The target was a cyclase/dehydrase from Actinomycetota, with the sequence: MIEIERVGRVNAPISDVWTVVSDANRAPDWFSFADRTDVIEGTGVGQRRTQHGRWDGKRSEIDQEIIEFIPDKLIAWKHTAERLNGKPAPVYSSSSVFRIELEPDGDATIVRLRTLQQPADTLRKIAMKLFGTRDITRRMEDSLHRLRSAVDGS

The starting binder was a nanobody of 122 residues: QVQLQESGGGLVQAGDSLRLSCTTSGSTSGIVLTGWFRQAPGEEREFGASISRGGITNYADSVKGRFTISRDNAKNTVYLQMNSLKAEDTAVYYCAALEPVNPSGTEFEKYWGQGTQVTVSS

Folding the sequences together gives this model.
């Protein structure tokens, strides 16, 4: 299991932060992993989404299913499929999960962004530690920065 | 397409050294990590050593201090120098290479060679 985490403090009530981070339509305002996230169907646990972005100059699509949804506390999704320039990308890990966790801190909110990965073997685990963490960490830090503004402007 | 070819295996005595080579061909520019695995009869394939494109090395505890992985980028070749060989090092040695294949940078395609036999007699 490989876990990558960044934590930030947002000077806004937890319900205001939740409104932003739980809404797929708000992803372009703050979430540096996504240019756009489309809701395909459903609400809460079981909602399916497609996250659109770019990777290595290519258009990326990541199909997602919400697996945890606790208002003002937690939203998490697993990746169900990935595509690059419209072509399927392989999935070898046994799990790939993204979590957004909220905790109150007085009148402010502590926001925790986490990824959880189960690499299929030792060589893939080594590669993930060497090459998979820097970009994810940067995007998490940028997302937390943007979130402060996205909540203030709402 | 990426192809891997191992060479340098053979029969040696305990205490001897061998140098294995893994030559990559095809579309090699995306390869970020190359490693050696081994499989003794009746055992699962186990990690031995790896080297990144930038030269970062990792070793299994069972070979640390005795095996050295290195690379020659001009020849697209990764070497495994095996010193102080023991009977328990007897195995088929496989080269593997990884390239990133997904948008999140968390999945890697793995390419295998055919393997080369190393036999260490006591």
């Amino acid at each position: 299991m490989i876990e990558i985490e960044r934590v930030g403090r947002v000077n806004a009530p937890i319900s205001d932060v939740w409104t932003v981070v739980s809404d797929a339509n708000r992803a372009p305002d703050w979430f540096s992993f996504a240019d756009r996230t489309d809701v395909i169907e459903g609400t809460g646990v079981g909602q399916r989404r497609t996250q659109h972005g770019r990777w290595d100059g290519k258009r990326s699509e990541i199909d997602q299913e919400i697996i945890e949804f606790i208002p003002d506390k937690l939203i998490a999704w697993k990746h169900t499929a990935e595509r690059l320039n419209g072509k399927p990308a392989p999935v070898y890990s046994s799990s790939s999960v993204f979590r957004i966790e909220l905790e109150p801190d007085g009148d402010a909110t502590i926001v925790r962004l986490r990824t959880l990965q189960q690499p299929a073997d030792t060589l893939r685990k080594i590669a993930m530690k060497l090459f998979g963490t820097r970009d994810i960490t940067r995007r998490m830090e940028d997302s937390l920065h943007r979130l402060r503004s996205a909540v203030d402007g709402s | 397409q990426v192809q891997l070819q191992e060479s340098g295996g053979g029969l040696v005595q305990a205490g001897d050294s061998l140098r294995l080579s893994c030559t990559t061909s095809g579309s090699t520019s995306g390869i970020v990590l190359t490693g050696w695995f081994r499989q003794a009869p009746g055992e699962e394939r186990e990690f031995g050593a790896s080297i990144s494109r930038g030269g970062i090395t990792n070793y299994a505890d069972s070979v640390k201090g005795r095996f050295t992985i290195s690379r020659d980028n001009a020849k697209n070749t990764v070497y495994l120098q095996m010193n102080s060989l023991k009977a328990e090092d007897t195995a088929v040695y496989y080269c593997a290479a990884l390239e990133p294949v997904n948008p999140s940078g968390t999945e890697f395609e793995k390419y295998w060679g055919q393997g080369t036999q190393v036999t260490v007699s006591s």

The site had two parts. A helical stretch of the target, including Leu123, Ile126, Ala127, Leu130 and Phe131, offered a hydrophobic surface to the binder's CDR1, CDR2 and framework. The binder's CDR3 also reached a more mixed surface of strands and loops around target Trp55, Glu82, Leu84 and Tyr92. Residues are numbered sequentially along each chain, not by an antibody scheme. The binding changes, like the structures, were computed for each variant rather than measured.

## Step 1: N102T

N102T counted as a loss for predicted binding. In CDR3, Asn102 had hydrogen-bonded to target Glu82 and, through its backbone, to Trp55. The variant could not be placed reliably on the target. Threonine branches close to the backbone and may have suited this loop arrangement poorly. The starting design was retained.

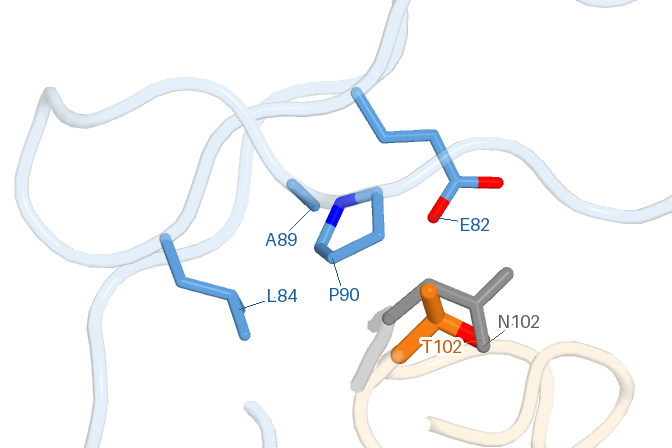
N102T, with the old side chain in gray, the new one in orange, and target Glu82, Leu84, Ala89 and Pro90 in blue. Here and below, any dashes link polar atoms that lie close in one sampled model; some don't hold up in repeat predictions, and the text doesn't count them.

## Step 2: E109M

The next substitution, E109M, was predicted to hurt binding and was not kept. Glu109 of CDR3 had formed a hydrogen bond with target Tyr92, for which methionine's thioether is a poor replacement. Losing that bond may have mattered, although the variant's position was too uncertain to show new contacts.

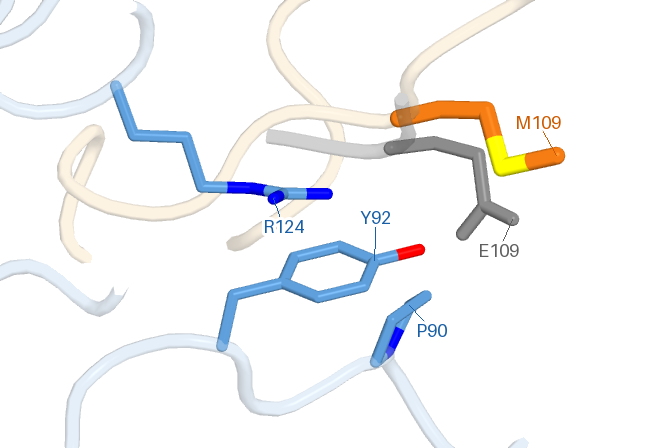
E109M beside target Pro90, Tyr92 and Arg124.

## Step 3: S104L

S104L appeared beneficial to modelled binding and was carried forward. Ser104 of CDR3 had only grazed target Trp55, Glu82 and Ile136, whereas leucine packed against the target's Phe33. The larger, nonpolar side chain probably buried more hydrophobic surface, enough to outweigh the loss of the backbone hydrogen bond between binder Asn102 and target Trp55.

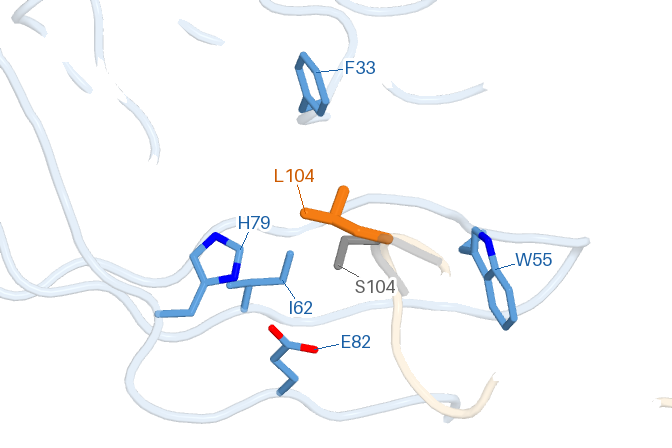
S104L among target Phe33, Trp55, Ile62, His79 and Glu82.

## Step 4: E107Y

Relative to the best design so far, E107Y greatly weakened the predicted association and was discarded. Glu107 of CDR3 had lain against target Val91, Tyr92 and Ser93, hydrogen-bonding to the backbone of the last two and to the Ser93 side chain. Tyrosine instead bonded to target Glu82 and rested on Leu84 and Tyr92. Binder Pro103 also lost its backbone bond to Trp55, and Glu109 its packing against Tyr92. In this loop, the new contacts apparently did not repay those surrendered.

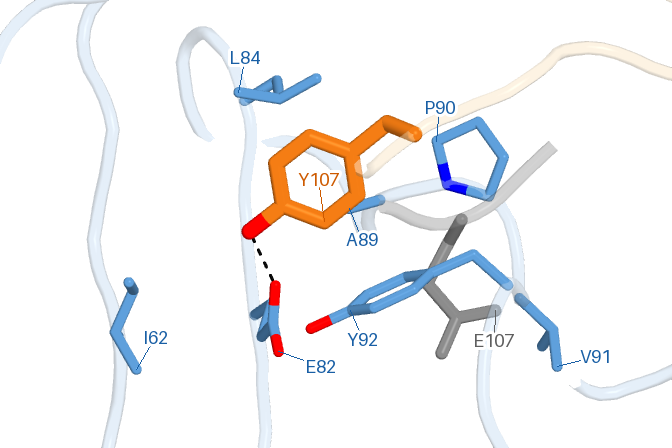
E107Y with nearby target residues, including Glu82, Leu84, Val91 and Tyr92.

## Step 5: N102T

With N102T, now in the presence of Leu104, the computed interface was far worse than that of the best design so far. Asn102 had still touched and hydrogen-bonded to target Glu82, while the threonine variant had no dependable binding geometry. Either that bond or the local loop shape may have been disturbed, and asparagine stayed.

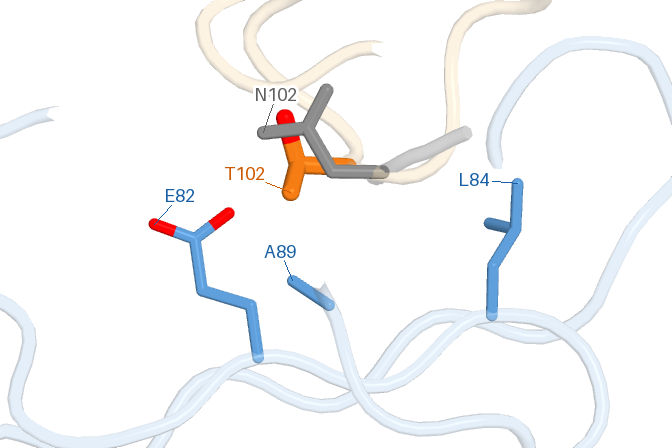
N102T near target Glu82, Leu84 and Ala89.

## Step 6: P103K

The P103K variant's predicted engagement with the target faded sharply. Pro103 of CDR3 had packed against target Ser60 and Leu84 and made a backbone hydrogen bond to Trp55. No trustworthy complex emerged with lysine. Proline restricts the backbone, so a flexible replacement may have loosened the conformation that the neighbouring residues then relied on. Proline was retained.

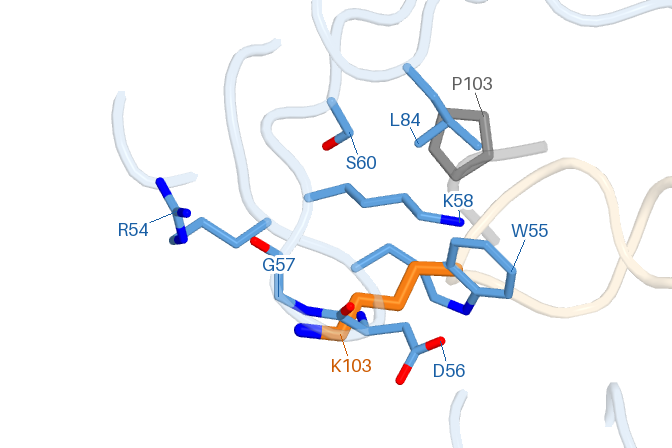
P103K laid onto the earlier design's pose, with target residues including Trp55, Asp56, Ser60 and Leu84.

## Step 7: L33Y

L33Y amounted to a large loss for expected binding and was rejected. Leu33 of CDR1 had sat against Leu123, Ile126 and Ala127 on the target helix. The variant's placement was unresolved, but a bulkier ring with a polar tip plausibly fitted this aliphatic patch less well than leucine.

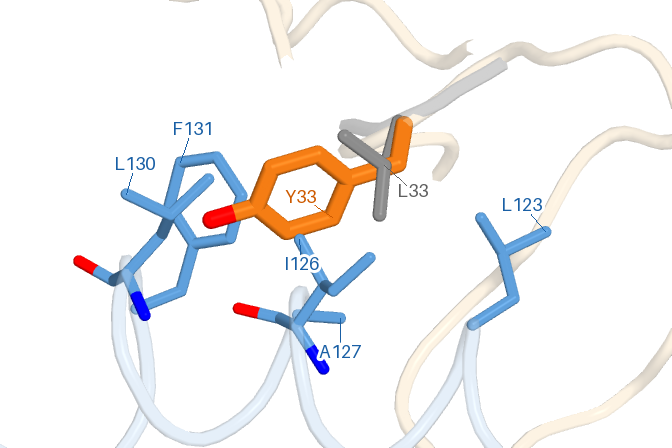
L33Y superimposed on the earlier design's pose, beside target Leu123, Ile126, Ala127, Leu130 and Phe131.

## Step 8: S50Y

The case of S50Y followed, and it was predicted to hurt binding severely. Ser50 of CDR2 had made only glancing contact with target Leu123 and Ile126, and tyrosine left the binder without a well-defined position. A lightly contacting residue does not necessarily have room to grow, and the ring may have crowded the helix. Serine remained.

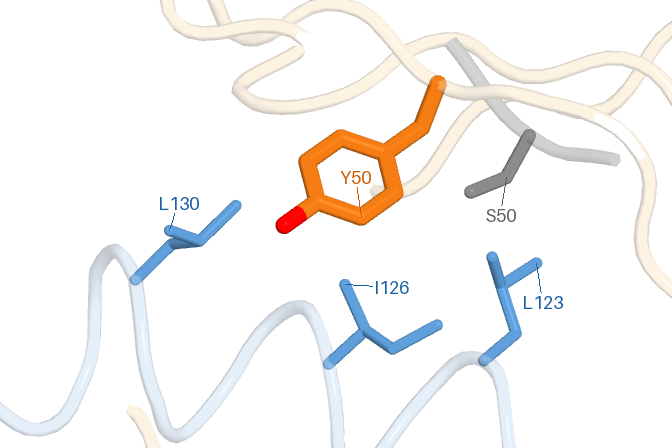
S50Y facing target Leu123, Ile126 and Leu130.

## Step 9: F108Y

F108Y appeared favorable to predicted binding and joined S104L in the best design so far. Like phenylalanine, tyrosine at this CDR3 position packed against target Ala127 and Met128 and made a backbone hydrogen bond to Arg124. Its hydroxyl added a bond to the backbone of Ala127, a likely source of the gain. The improvement came although binder Asn102 lost its bond to Glu82, Pro103 its backbone bond to Trp55, and Glu107 its packing against Tyr92.

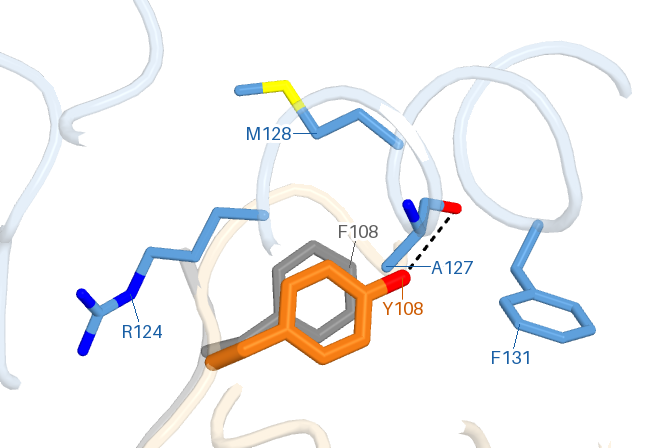
F108Y against target Arg124, Ala127, Met128 and Phe131.

## Step 10: E107Y

Compared with the design carrying S104L/F108Y, E107Y greatly weakened the modelled association and was set aside. Glutamate's hydrogen bonds to target Tyr92 and Ser93 gave way to a bond with Glu82 and packing against Glu82, Leu84, Ala89, Pro90 and Tyr92. Binder Val101 replaced Pro103 against Leu84, while Glu109 gained contact with Pro90 but lost its bond to Tyr92. Broader packing seemingly could not make up for the polar anchoring in this version of the loop.

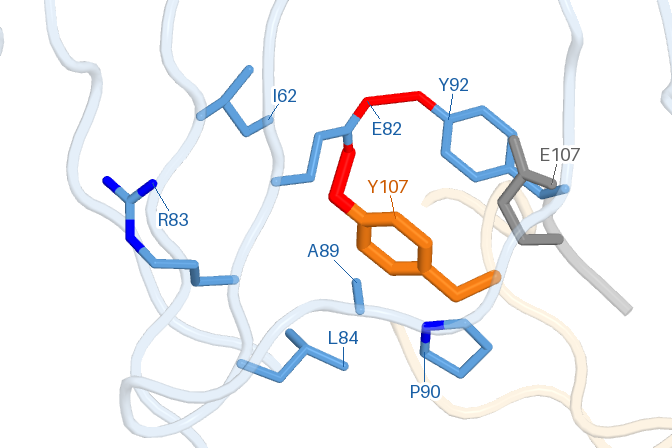
E107Y with target residues including Glu82, Leu84, Ala89, Pro90 and Tyr92.

## Step 11: N102T

The interface predicted for N102T on the S104L/F108Y background was far poorer, so the substitution was not adopted. Asn102 by then scarcely reached target Glu82, yet threonine still yielded no reliable complex. A lost Glu82 hydrogen bond therefore could not explain all the results at this position, which made an effect on loop shape more plausible.

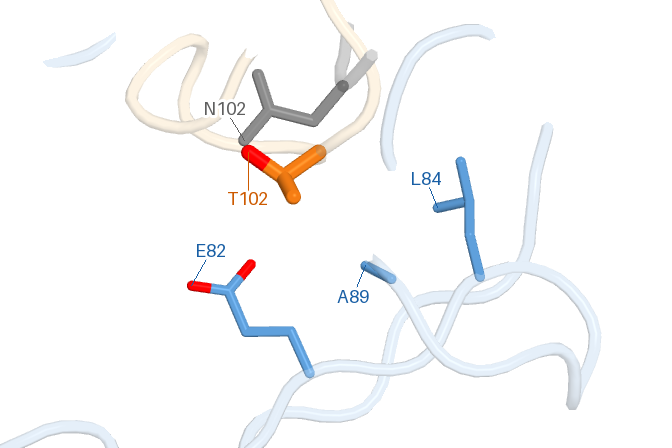
N102T alongside target Glu82, Leu84 and Ala89.

## Step 12: N58K/P103R/E107Q

The N58K/P103R/E107Q variant's expected engagement fell steeply, and none of its substitutions was kept. Asn58 of CDR2 had touched target Ile126, binder Pro103 had rested on Trp55, Asp56 and Leu84, and binder Glu107 had bonded to Tyr92 and Ser93. The changes made the binder more positive and affected both parts of the site. With no credible structure for the complex, the loss could not be assigned to any one of them.

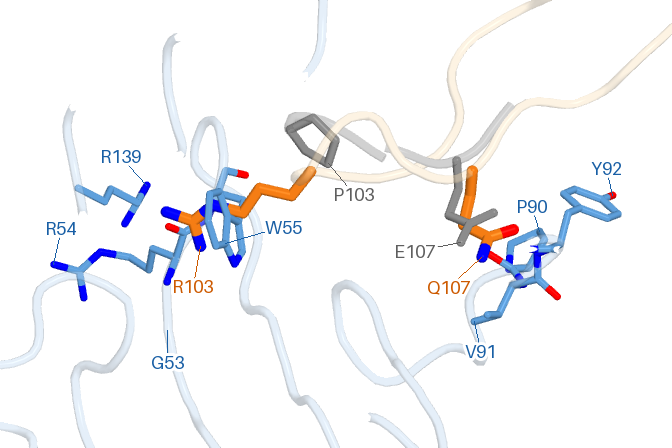
P103R and E107Q laid onto the earlier design's pose, with target residues including Trp55, Tyr92, Ser93 and Arg139.

## Step 13: N102T/P103T/T106I

N102T/P103T/T106I ranked as a major setback for predicted binding and was dropped. Besides replacing Asn102 and Pro103, it altered binder Thr106, which had contacted target Gln117. All the incoming residues were β-branched and may together have strained CDR3, but the complex was too uncertain to support a specific explanation.

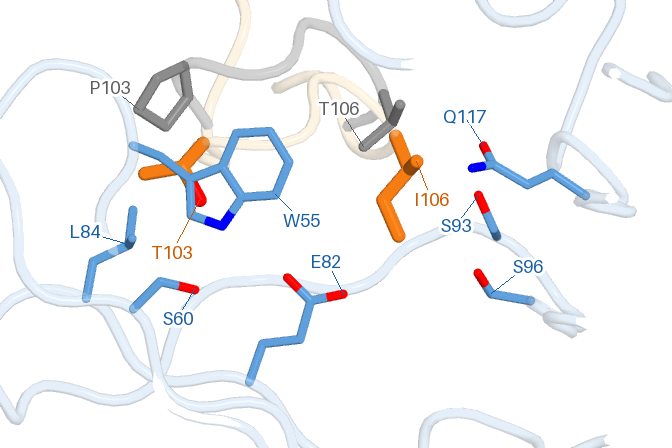
P103T and T106I overlaid on the earlier design's pose, with target residues including Trp55, Glu82, Leu84 and Gln117.

## Step 14: N102T/P103K/E107Y

The combination N102T/P103K/E107Y was predicted to help binding and became the best design so far. Where Asn102 had hardly met the target, Thr102 hydrogen-bonded to Trp55 and packed against Trp55, Asp56 and Lys58. Lys103 kept only Asp56 of proline's target contacts, adding a backbone bond to it. Tyr107 traded glutamate's bonds for one to target Glu82 and lay against Trp55, Glu82, Leu84, Ala89, Pro90 and Tyr92.

Neighbouring binder residues changed partners too. Leu104 left target Ile136 and met Asp56, Gly105 gained a backbone bond to Trp55, Thr106 moved from Gln117 to Trp55, and Tyr108 lost its bond to Ala127. Each substitution had been unfavorable alone, although P103K was tested before F108Y. Together they probably supported a different arrangement of CDR3 around Trp55, so the gain belonged to the set.

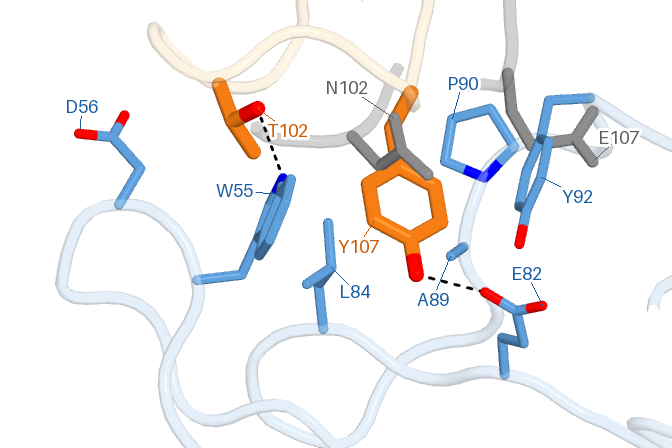
E107Y and N102T with target residues including Trp55, Asp56, Glu82, Leu84 and Tyr92.

## Step 15: T102Y

T102Y appeared strongly detrimental to computed binding, and threonine was kept. Tyrosine preserved the packing against target Trp55, Asp56 and Lys58 and also reached Leu84. However, the hydrogen bonds to Trp55 from both Thr102 and the binder's Gly105 backbone disappeared, suggesting that they were worth more than the added surface.

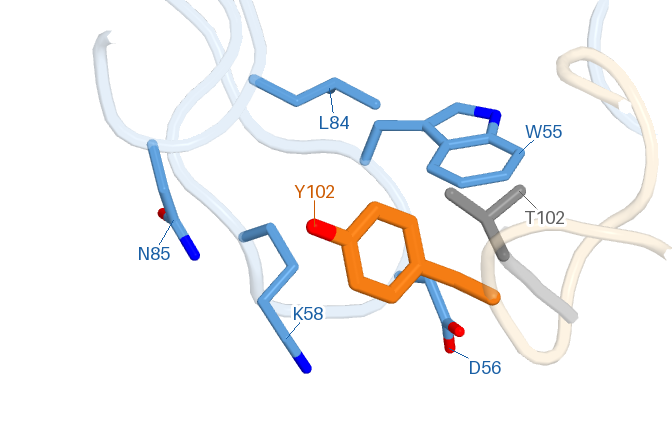
T102Y beside target Trp55, Asp56, Lys58, Leu84 and Asn85.

## Step 16: K103H

Relative to the best design so far, K103H greatly weakened the predicted association, so lysine stayed. Both residues packed against target Asp56 and bonded to it through their backbone, leaving the result unexplained by contacts. Histidine is mostly uncharged at neutral pH, so reduced attraction to the aspartate was one possibility.

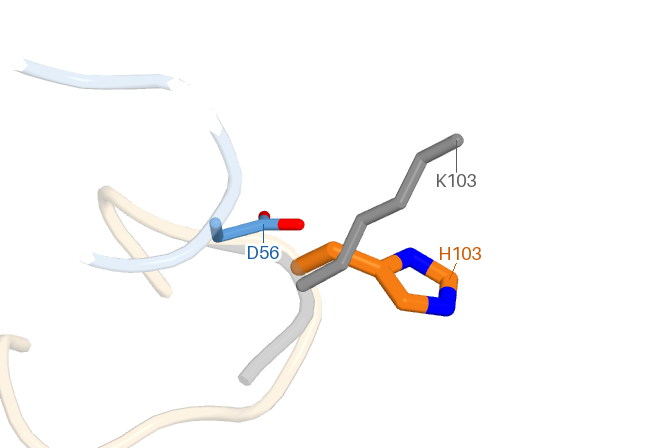
K103H next to target Asp56.

## The resulting design and the target's preferences

The best design overall carried N102T/P103K/S104L/E107Y/F108Y and was predicted, with a confidently modelled interface, to bind far better than the start: QVQLQESGGGLVQAGDSLRLSCTTSGSTSGIVLTGWFRQAPGEEREFGASISRGGITNYADSVKGRFTISRDNAKNTVYLQMNSLKAEDTAVYYCAALEPVTKLGTYYEKYWGQGTQVTVSS

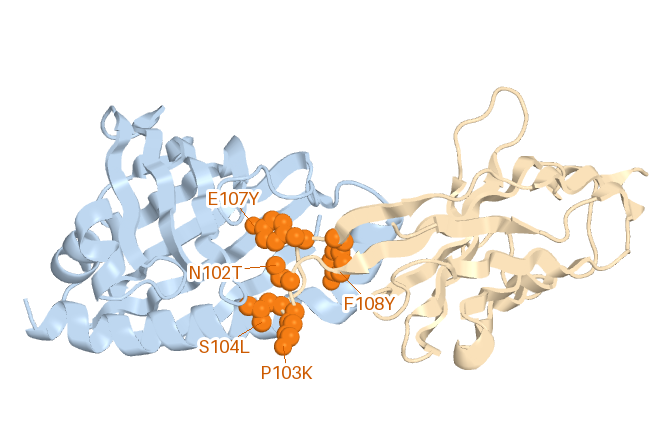
The whole final complex, with the target in pale blue, the binder in pale orange and the side chains that differ from the start as orange spheres.

Against the target helix, the predictions favored a largely hydrophobic binder face formed by Val32, Leu33, Phe37, Phe47, Ile56 and Leu98, with tyrosine preferred to phenylalanine at 108. Binder Lys110 formed a salt bridge with target Asp121, although it was never varied. Around target Trp55, they favored leucine at 104 and a cooperating set of CDR3 residues: a small hydrogen-bonding threonine at 102, lysine at 103 beside Asp56, and tyrosine at 107 packing broadly while bonding to Glu82.

The predictions disfavored tyrosine at binder positions 33, 50 and 102, histidine at 103 and, in the starting loop, methionine at 109. Above all, they favored introducing Thr102, Lys103 and Tyr107 together over introducing any one of them alone.